# Side-chain requirements of a minibinder against the chloroplast ATP synthase epsilon chain

The target is the epsilon chain of chloroplast ATP synthase from Mamiellales, an order of green algae. Its binding site consists mostly of strand residues, with a short stretch of loop. All structures and binding outcomes here are computed predictions, not experimental measurements.

Target sequence: MEVCIVKPDRIFFKEEADELLLPTNTGYIGILKDHAPLVTGLDNGVLGVRQGTTWRFLALLGGFGVIKEGRVNILCRDIQDASEINLEEAEQLAATAKESMTKSDSKKGYIENQLKFDRETARVAAAKMYKESAGGSPVFGN

Starting binder sequence: GSEELAAAIARVKRHVRSYEEALRKLEEEAEAGEGSEEEREEREIVMSVLRLFIRALKAWIKRKEEELERRN

Structure prediction before any mutation:
Amino acid sequence: MEVCIVKPDRIFFKEEADELLLPTNTGYIGILKDHAPLVTGLDNGVLGVRQGTTWRFLALLGGFGVIKEGRVNILCRDIQDASEINLEEAEQLAATAKESMTKSDSKKGYIENQLKFDRETARVAAAKMYKESAGGSPVFGN
Amino acid sequence: GSEELAAAIARVKRHVRSYEEALRKLEEEAEAGEGSEEEREEREIVMSVLRLFIRALKAWIKRKEEELERRN
Repeated sequence: MEVCIVKPDRIFFKEEADELLLPTNTGYIGILKDHAPLVTGLDNGVLGVRQGTTWRFLALLGGFGVIKEGRVNILCRDIQDASEINLEEAEQLAATAKESMTKSDSKKGYIENQLKFDRETARVAAAKMYKESAGGSPVFGN
Repeated sequence: GSEELAAAIARVKRHVRSYEEALRKLEEEAEAGEGSEEEREEREIVMSVLRLFIRALKAWIKRKEEELERRN
């Protein structure tokens, strides 16, 4: 199935894939080429992409997905390949952003730190999942 | 319930407005002929994706607004 992932003004990924794992608001779902049409919101989390026997994991900042007729389009706020993430660094950045949120005196400062926290939390989840899958297939639940 | 659905509709409407603004900016760049041939080709794909999502999300909004009316 053709998968196209767009950050609002750029193509992040446009390749054929055999399976996707999507972080929907009702949980993780698996998408194969014959999946029924779907329009869904996507939570911050991990997007999994399988090409053959190889899985890639992507840290996804929320967005939307449209699945139709063997095509999957994803429009997201931000996305990063988990293989590029230093887990320990991401954990520290998440902790720092969370502390900065609790100390923020302004709405603008709170929102900025919330966005940093959301980003780093998704990056931590993706990096952990990548590490856990290094010797085998990932395990996802609904 | 009904309040959660109304809030979800409002959130999706805000996303659609943001995507419409992004699309408008790209359309202006396209009219100006900005970028290399590769950049112009990529822009056309991104605009196509934005149009797909705007259409799909507006249809979702319409269906959910009708559902909300039925609950009332």

The 72-residue binder meets the target with two helices. The first brings V12, H15 and Y19 against target F64. The second runs from E42, beside target I11, to L57, also beside F64. Each design is made from, and compared with, the best so far, called the incumbent.

## 1. F53N

The predicted effect of F53N on binding is strongly detrimental. In the second helix, F53 covers target F64, G65, V66, N73, I74 and L75. Asparagine retains only V66 and L75, and new contacts from binder V49 to target N73 and L75 do not compensate. A small polar amide probably suits this largely nonpolar patch poorly.

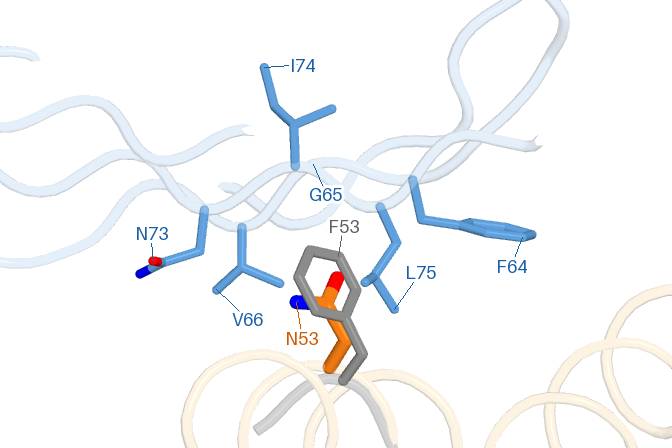
F53N beside target F64, V66, N73 and L75, with the old side chain gray, the new one orange and target residues blue. Only one of the repeated predictions is pictured each time, with dashes for its possible hydrogen bonds; the discussion ignores those that don't recur across predictions.

## 2. E42W

E42W may render the binder far less potent than the incumbent. E42, in the second helix, lies against target I11 and hydrogen-bonds to its backbone. With tryptophan the binder cannot be placed reliably, perhaps because a bulky ring is a poor substitute for the carboxylate.

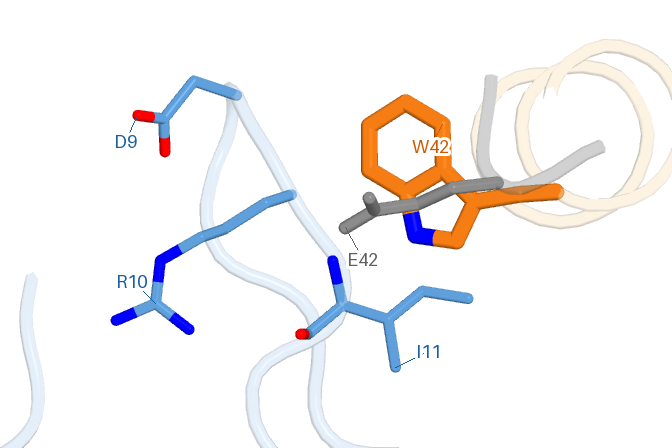
E42W near target D9, R10 and I11.

## 3. E42Y

With E42Y, predicted binding suffers greatly. The position of the binder again becomes uncertain. Although tyrosine can form hydrogen bonds, its rigid ring presumably cannot reproduce the fit of glutamate against target I11.

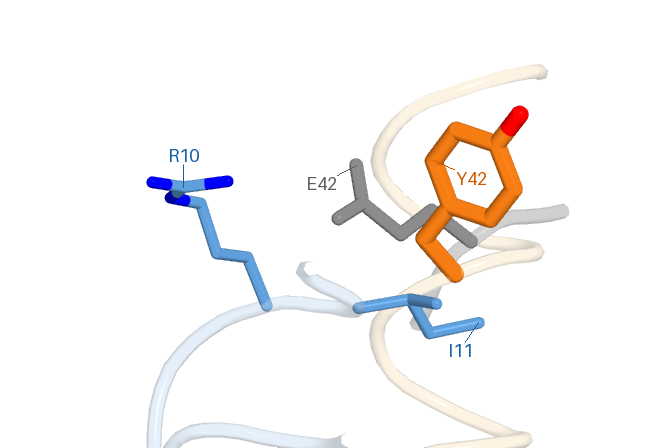
E42Y near target R10 and I11.

## 4. L50H

The computed effect of L50H is favorable, and this design becomes the incumbent. Leucine, midway along the second helix, contacts target L75. Histidine keeps that contact and adds P8 in the target's loop, while binder E42 gains target R10. A flat ring resting against proline plausibly extends the interface.

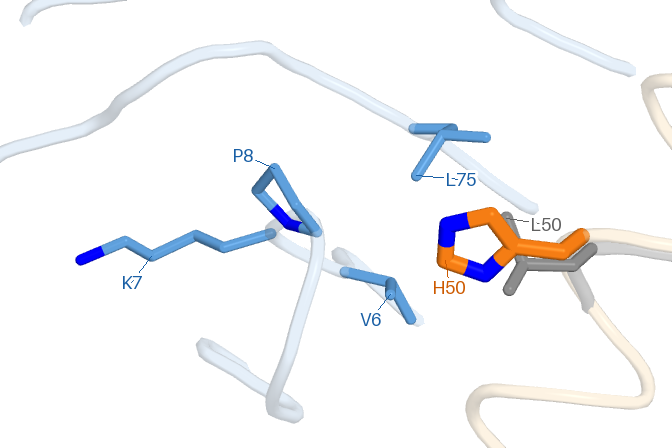
L50H near target V6, P8 and L75.

## 5. F53D

F53D is predicted to make the binder much less potent. The broad contact of phenylalanine, from target F64 to L75, gives way to an uncertain placement. Burying a negative charge against this patch is likely to be costly.

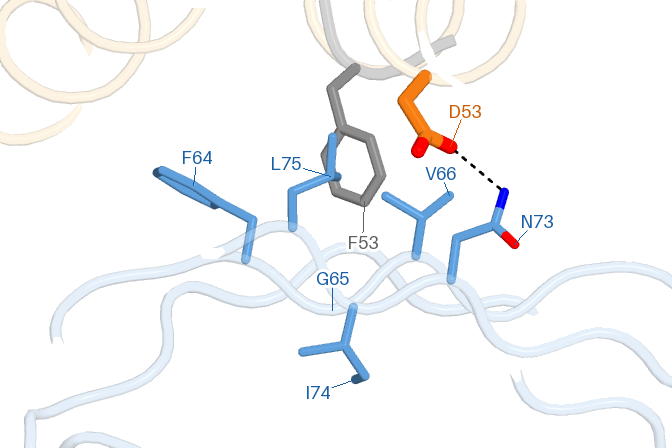
F53D beside target F64, V66, N73 and L75.

## 6. H15R/H50R/L52V

With H15R/H50R/L52V, modelled binding deteriorates sharply. In the incumbent, H15 meets target F64, H50 meets P8 and L75, and L52 meets V66 and N73. The new design has no dependable arrangement on the target. Long cationic side chains may suit the nonpolar contacts badly, but no single change can be blamed.

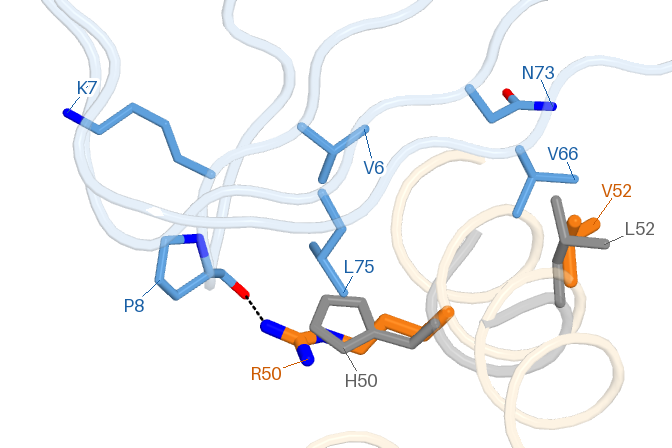
H50R and L52V near target P8, V66, N73 and L75.

## 7. L57M

The expected effect of L57M is severely detrimental. Leucine in the second helix rests against target F64, whereas the methionine design cannot be positioned with confidence. Both residues are hydrophobic, so the longer, unbranched shape may matter, although the contacts do not explain so large a loss.

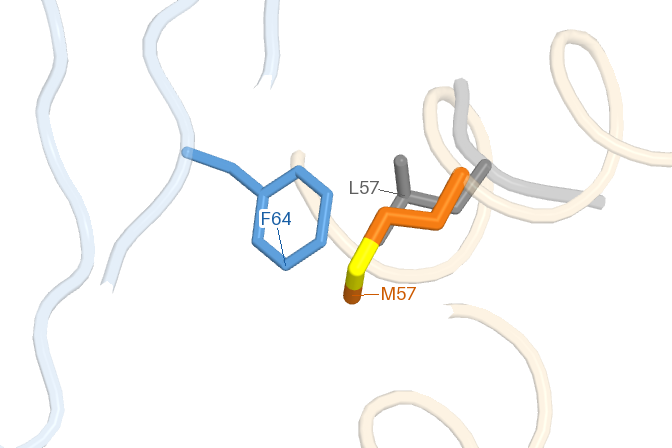
L57M beside target F64.

## 8. L26Y

L26Y may leave the binder far less potent. L26, in the first helix, only grazes target P8, and tyrosine grazes both P8 and D9. Meanwhile binder V46 loses target D9 and binder H50 loses P8, suggesting that the larger ring disturbs the fit of the second helix against the loop.

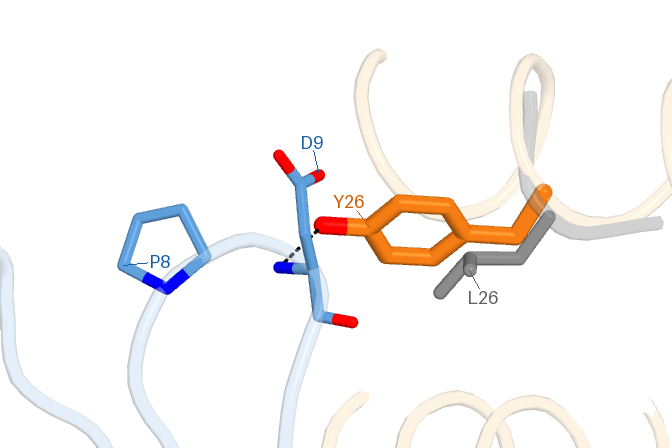
L26Y near target P8 and D9.

## 9. E42V/V46F/L57W

Under E42V/V46F/L57W, predicted binding suffers heavily. Valine removes the carboxylate that bonds to target I11, phenylalanine enlarges the residue facing target V6, D9 and R10, and tryptophan adds bulk at F64. No reliable complex emerges, and any of these changes could contribute.

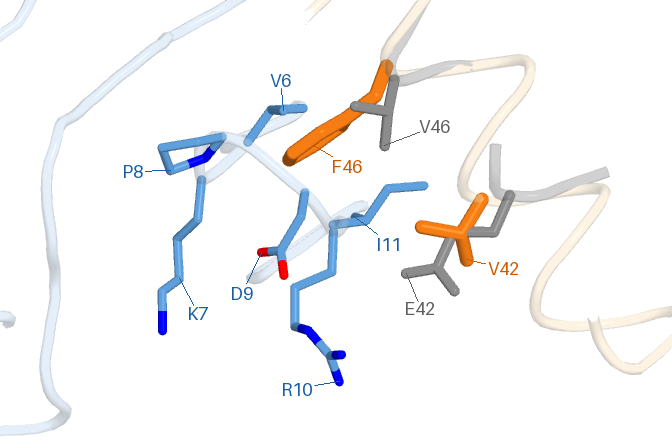
V46F and E42V near target V6, D9, R10 and I11, with the variant laid onto the earlier design's pose.

## 10. E42Y/V49M/L52Y

The modelled effect of E42Y/V49M/L52Y is strongly unfavorable. V49, facing target V6, and L52, facing V66 and N73, both grow, and the binding arrangement becomes uncertain. Since E42Y is predicted to be very damaging alone, little can be inferred about its companions.

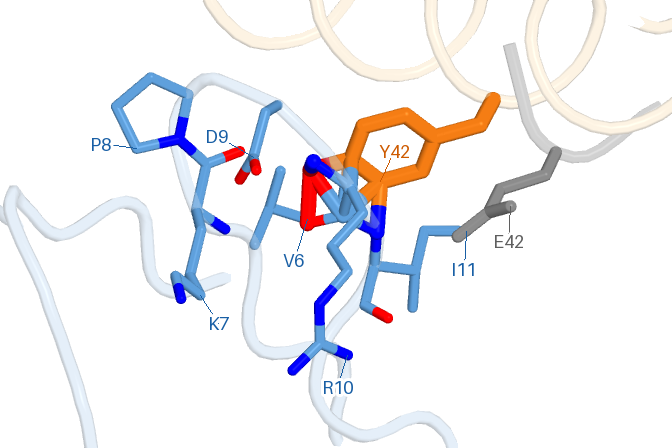
E42Y near target D9, R10 and I11.

## 11. E42L/L52M/F53W

E42L/L52M/F53W is expected to render the binder much less potent. Leucine cannot supply the side-chain hydrogen bond to target I11, while methionine and tryptophan reshape the surface facing target V66 and N73. The binder lacks a trustworthy placement, and the causes cannot be separated.

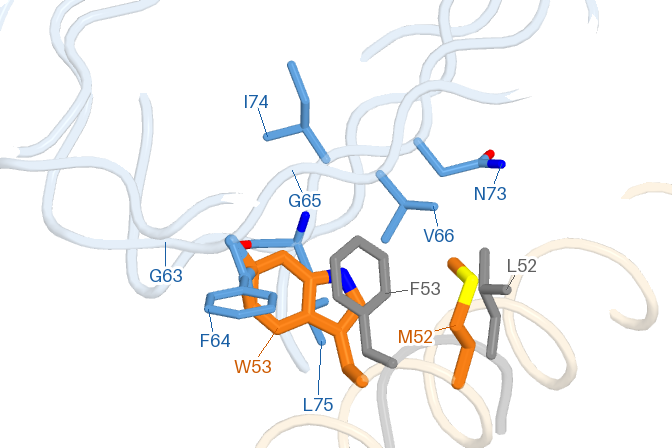
F53W and L52M beside target F64, V66, N73 and L75.

## 12. A22D

With A22D, predicted binding improves, making this design the incumbent, with H50 retained. Alanine and aspartate at this first-helix position both merely brush target P8, so the contacts do not explain the gain. Attraction to the nearby target R77 is conceivable, but no salt bridge is seen.

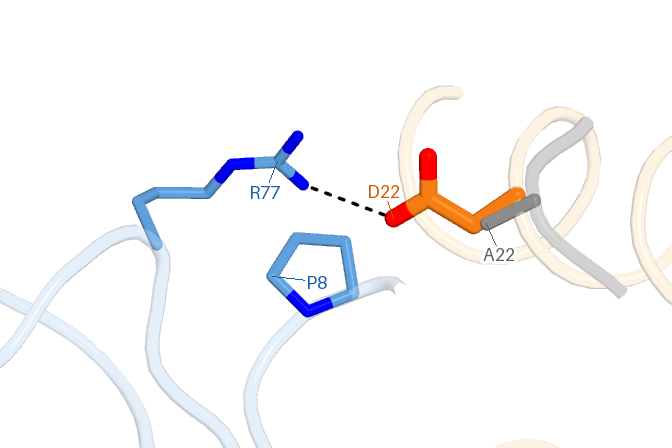
A22D near target P8 and R77.

## 13. R71M

The computed effect of R71M is essentially neutral, and the incumbent stands. Near the end of the second helix, neither residue makes sustained contact with the target, which probably explains why the charge is dispensable.

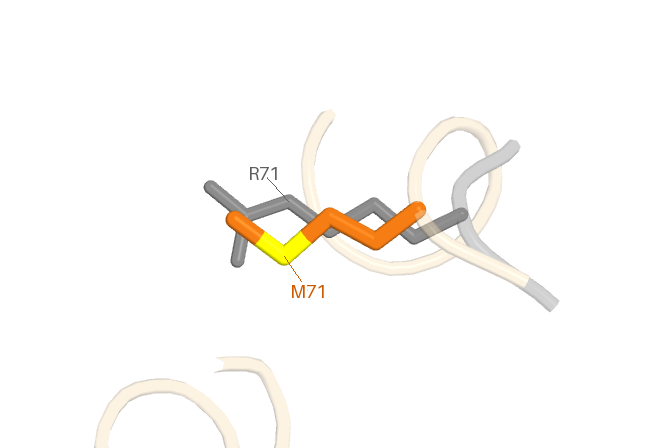
R71M, with no target residue close enough to be drawn.

## 14. H15S/L52I/F53V

H15S/L52I/F53V may render the binder more potent, and it becomes the incumbent. S15 preserves the contact with target F64. I52 meets target V66 and N73, where L52 in the preceding incumbent meets only N73. V53 keeps only L75 from the broad footprint of phenylalanine, but binder V49 gains target N73 and binder A56 gains target V66.

Position 53 therefore need not be aromatic. Unlike asparagine or aspartate, valine is nonpolar, and it may let its neighbors settle closer without burying a polar group. The predicted gain nevertheless belongs to the changes as a group.

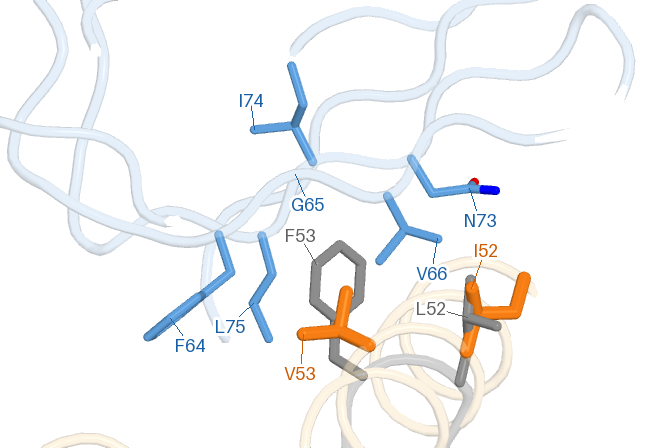
F53V and L52I beside target F64, V66, N73 and L75.

## 15. Y19V/I45S/V46R

With Y19V/I45S/V46R, computed binding falls steeply. V19 keeps target L75 but loses F64. S45 trades the packing of isoleucine against target I11 and K14 for a hydrogen bond to K14. R46 retains the contacts of valine, adds target I11 and hydrogen-bonds to the backbone of P8.

Elsewhere, binder V53 and W60 gain target F64 and V39 respectively, while binder V12 and H50 lose target F64 and P8. The new interactions apparently do not repay the lost nonpolar packing.

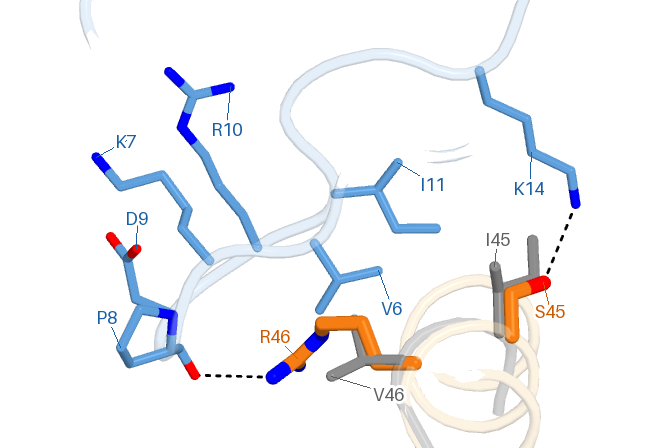
V46R and I45S near target P8, D9, I11 and K14.

## 16. Y19A

The predicted effect of Y19A is about neutral, so the incumbent remains. Tyrosine in the first helix lies against target F64 and L75, whereas alanine only skims L75, and binder V12 also loses target F64. These contacts seem dispensable, which points toward I45S or V46R as the source of the preceding loss.

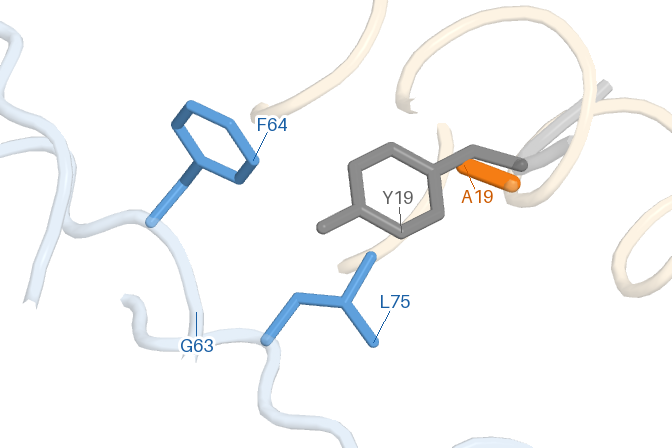
Y19A near target G63, F64 and L75.

## 17. S15H/E42D/V53H

S15H/E42D/V53H may leave the binder about as potent as the incumbent, which is retained. H15 still meets target F64, while D42 keeps I11 but loses R10 and the backbone hydrogen bond. H53 recovers most of the footprint of phenylalanine and hydrogen-bonds to the backbone of target F64, N73 and L75, although binder I52 loses target N73. A polar residue thus appears tolerable at 53, perhaps when its polar groups find partners.

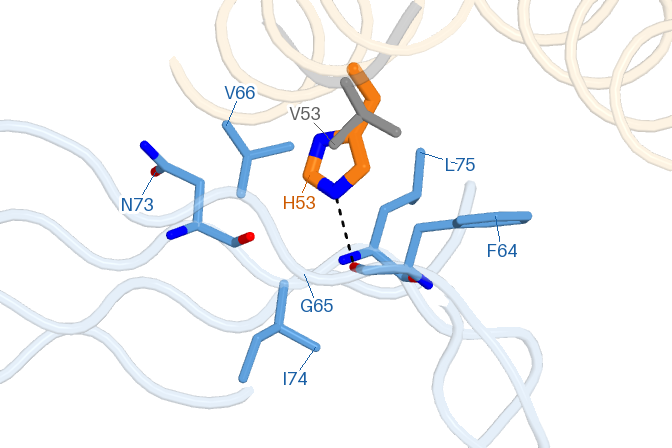
V53H beside target F64, V66, N73 and L75.

## 18. E42D

With E42D alone, modelled binding is largely unaffected, and glutamate stays. The shorter aspartate still touches target I11 but gives up R10 and the hydrogen bond. That bond is therefore unlikely to be essential, and the aromatic replacements more probably suffer from their bulk or lack of charge.

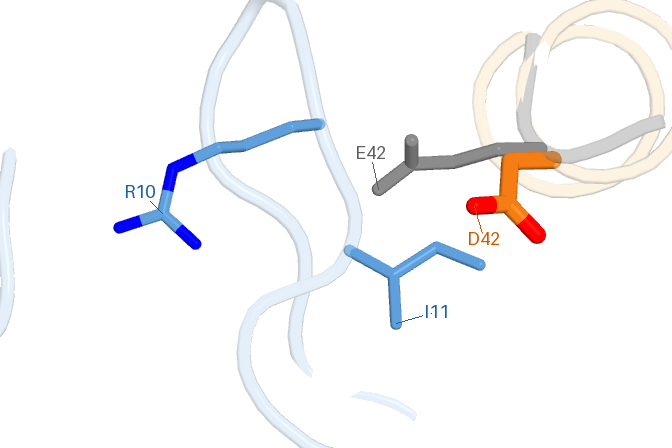
E42D near target R10 and I11.

## 19. L57V

The expected effect of L57V is roughly neutral, leaving the incumbent in place. Valine preserves the contact with target F64. Binder S18 gains a hydrogen bond to target R77, and binder Y19 meets target C76 and bonds to the R77 backbone, while binder I52 loses target V66. Compared with methionine, a compact branched side chain seems easier to accommodate.

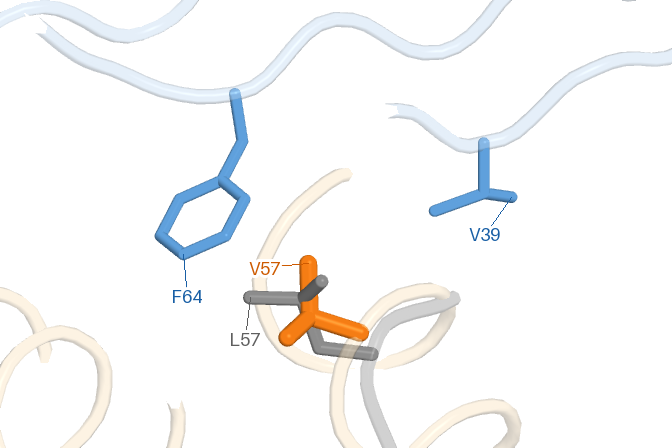
L57V near target V39 and F64.

## The resulting design and the preferences of the target

The best design carries H15S/A22D/L50H/L52I/F53V. Its interface is modelled with confidence, and it is predicted to bind far better than the starting design.

Final binder sequence: GSEELAAAIARVKRSVRSYEEDLRKLEEEAEAGEGSEEEREEREIVMSVHRIVIRALKAWIKRKEEELERRN

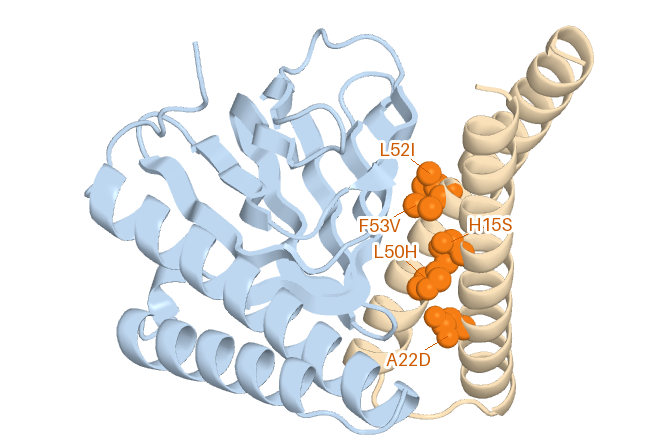
The whole final complex, with the target pale blue, the binder pale orange and side chains that differ from the start as orange spheres.

The predictions favor an interface carried by the second helix, with compact nonpolar side chains at binder positions 45, 46, 49, 52, 53, 56 and 57, although several are never varied alone. Histidine is preferred to leucine at 50, between target P8 and L75. Position 42, beside target I11, is best kept acidic, and position 57 accepts leucine or valine against target F64. Position 53 accommodates phenylalanine and, alongside other changes, valine or a hydrogen-bonded histidine. In the first helix, aspartate is favored over alanine at 22, while 15 and 19 appear more permissive.

The predictions argue against aromatic residues at 42, asparagine or aspartate at 53, methionine at 57 and tyrosine at 26. They also caution against trading nonpolar packing at 45 and 46 for hydrogen bonds.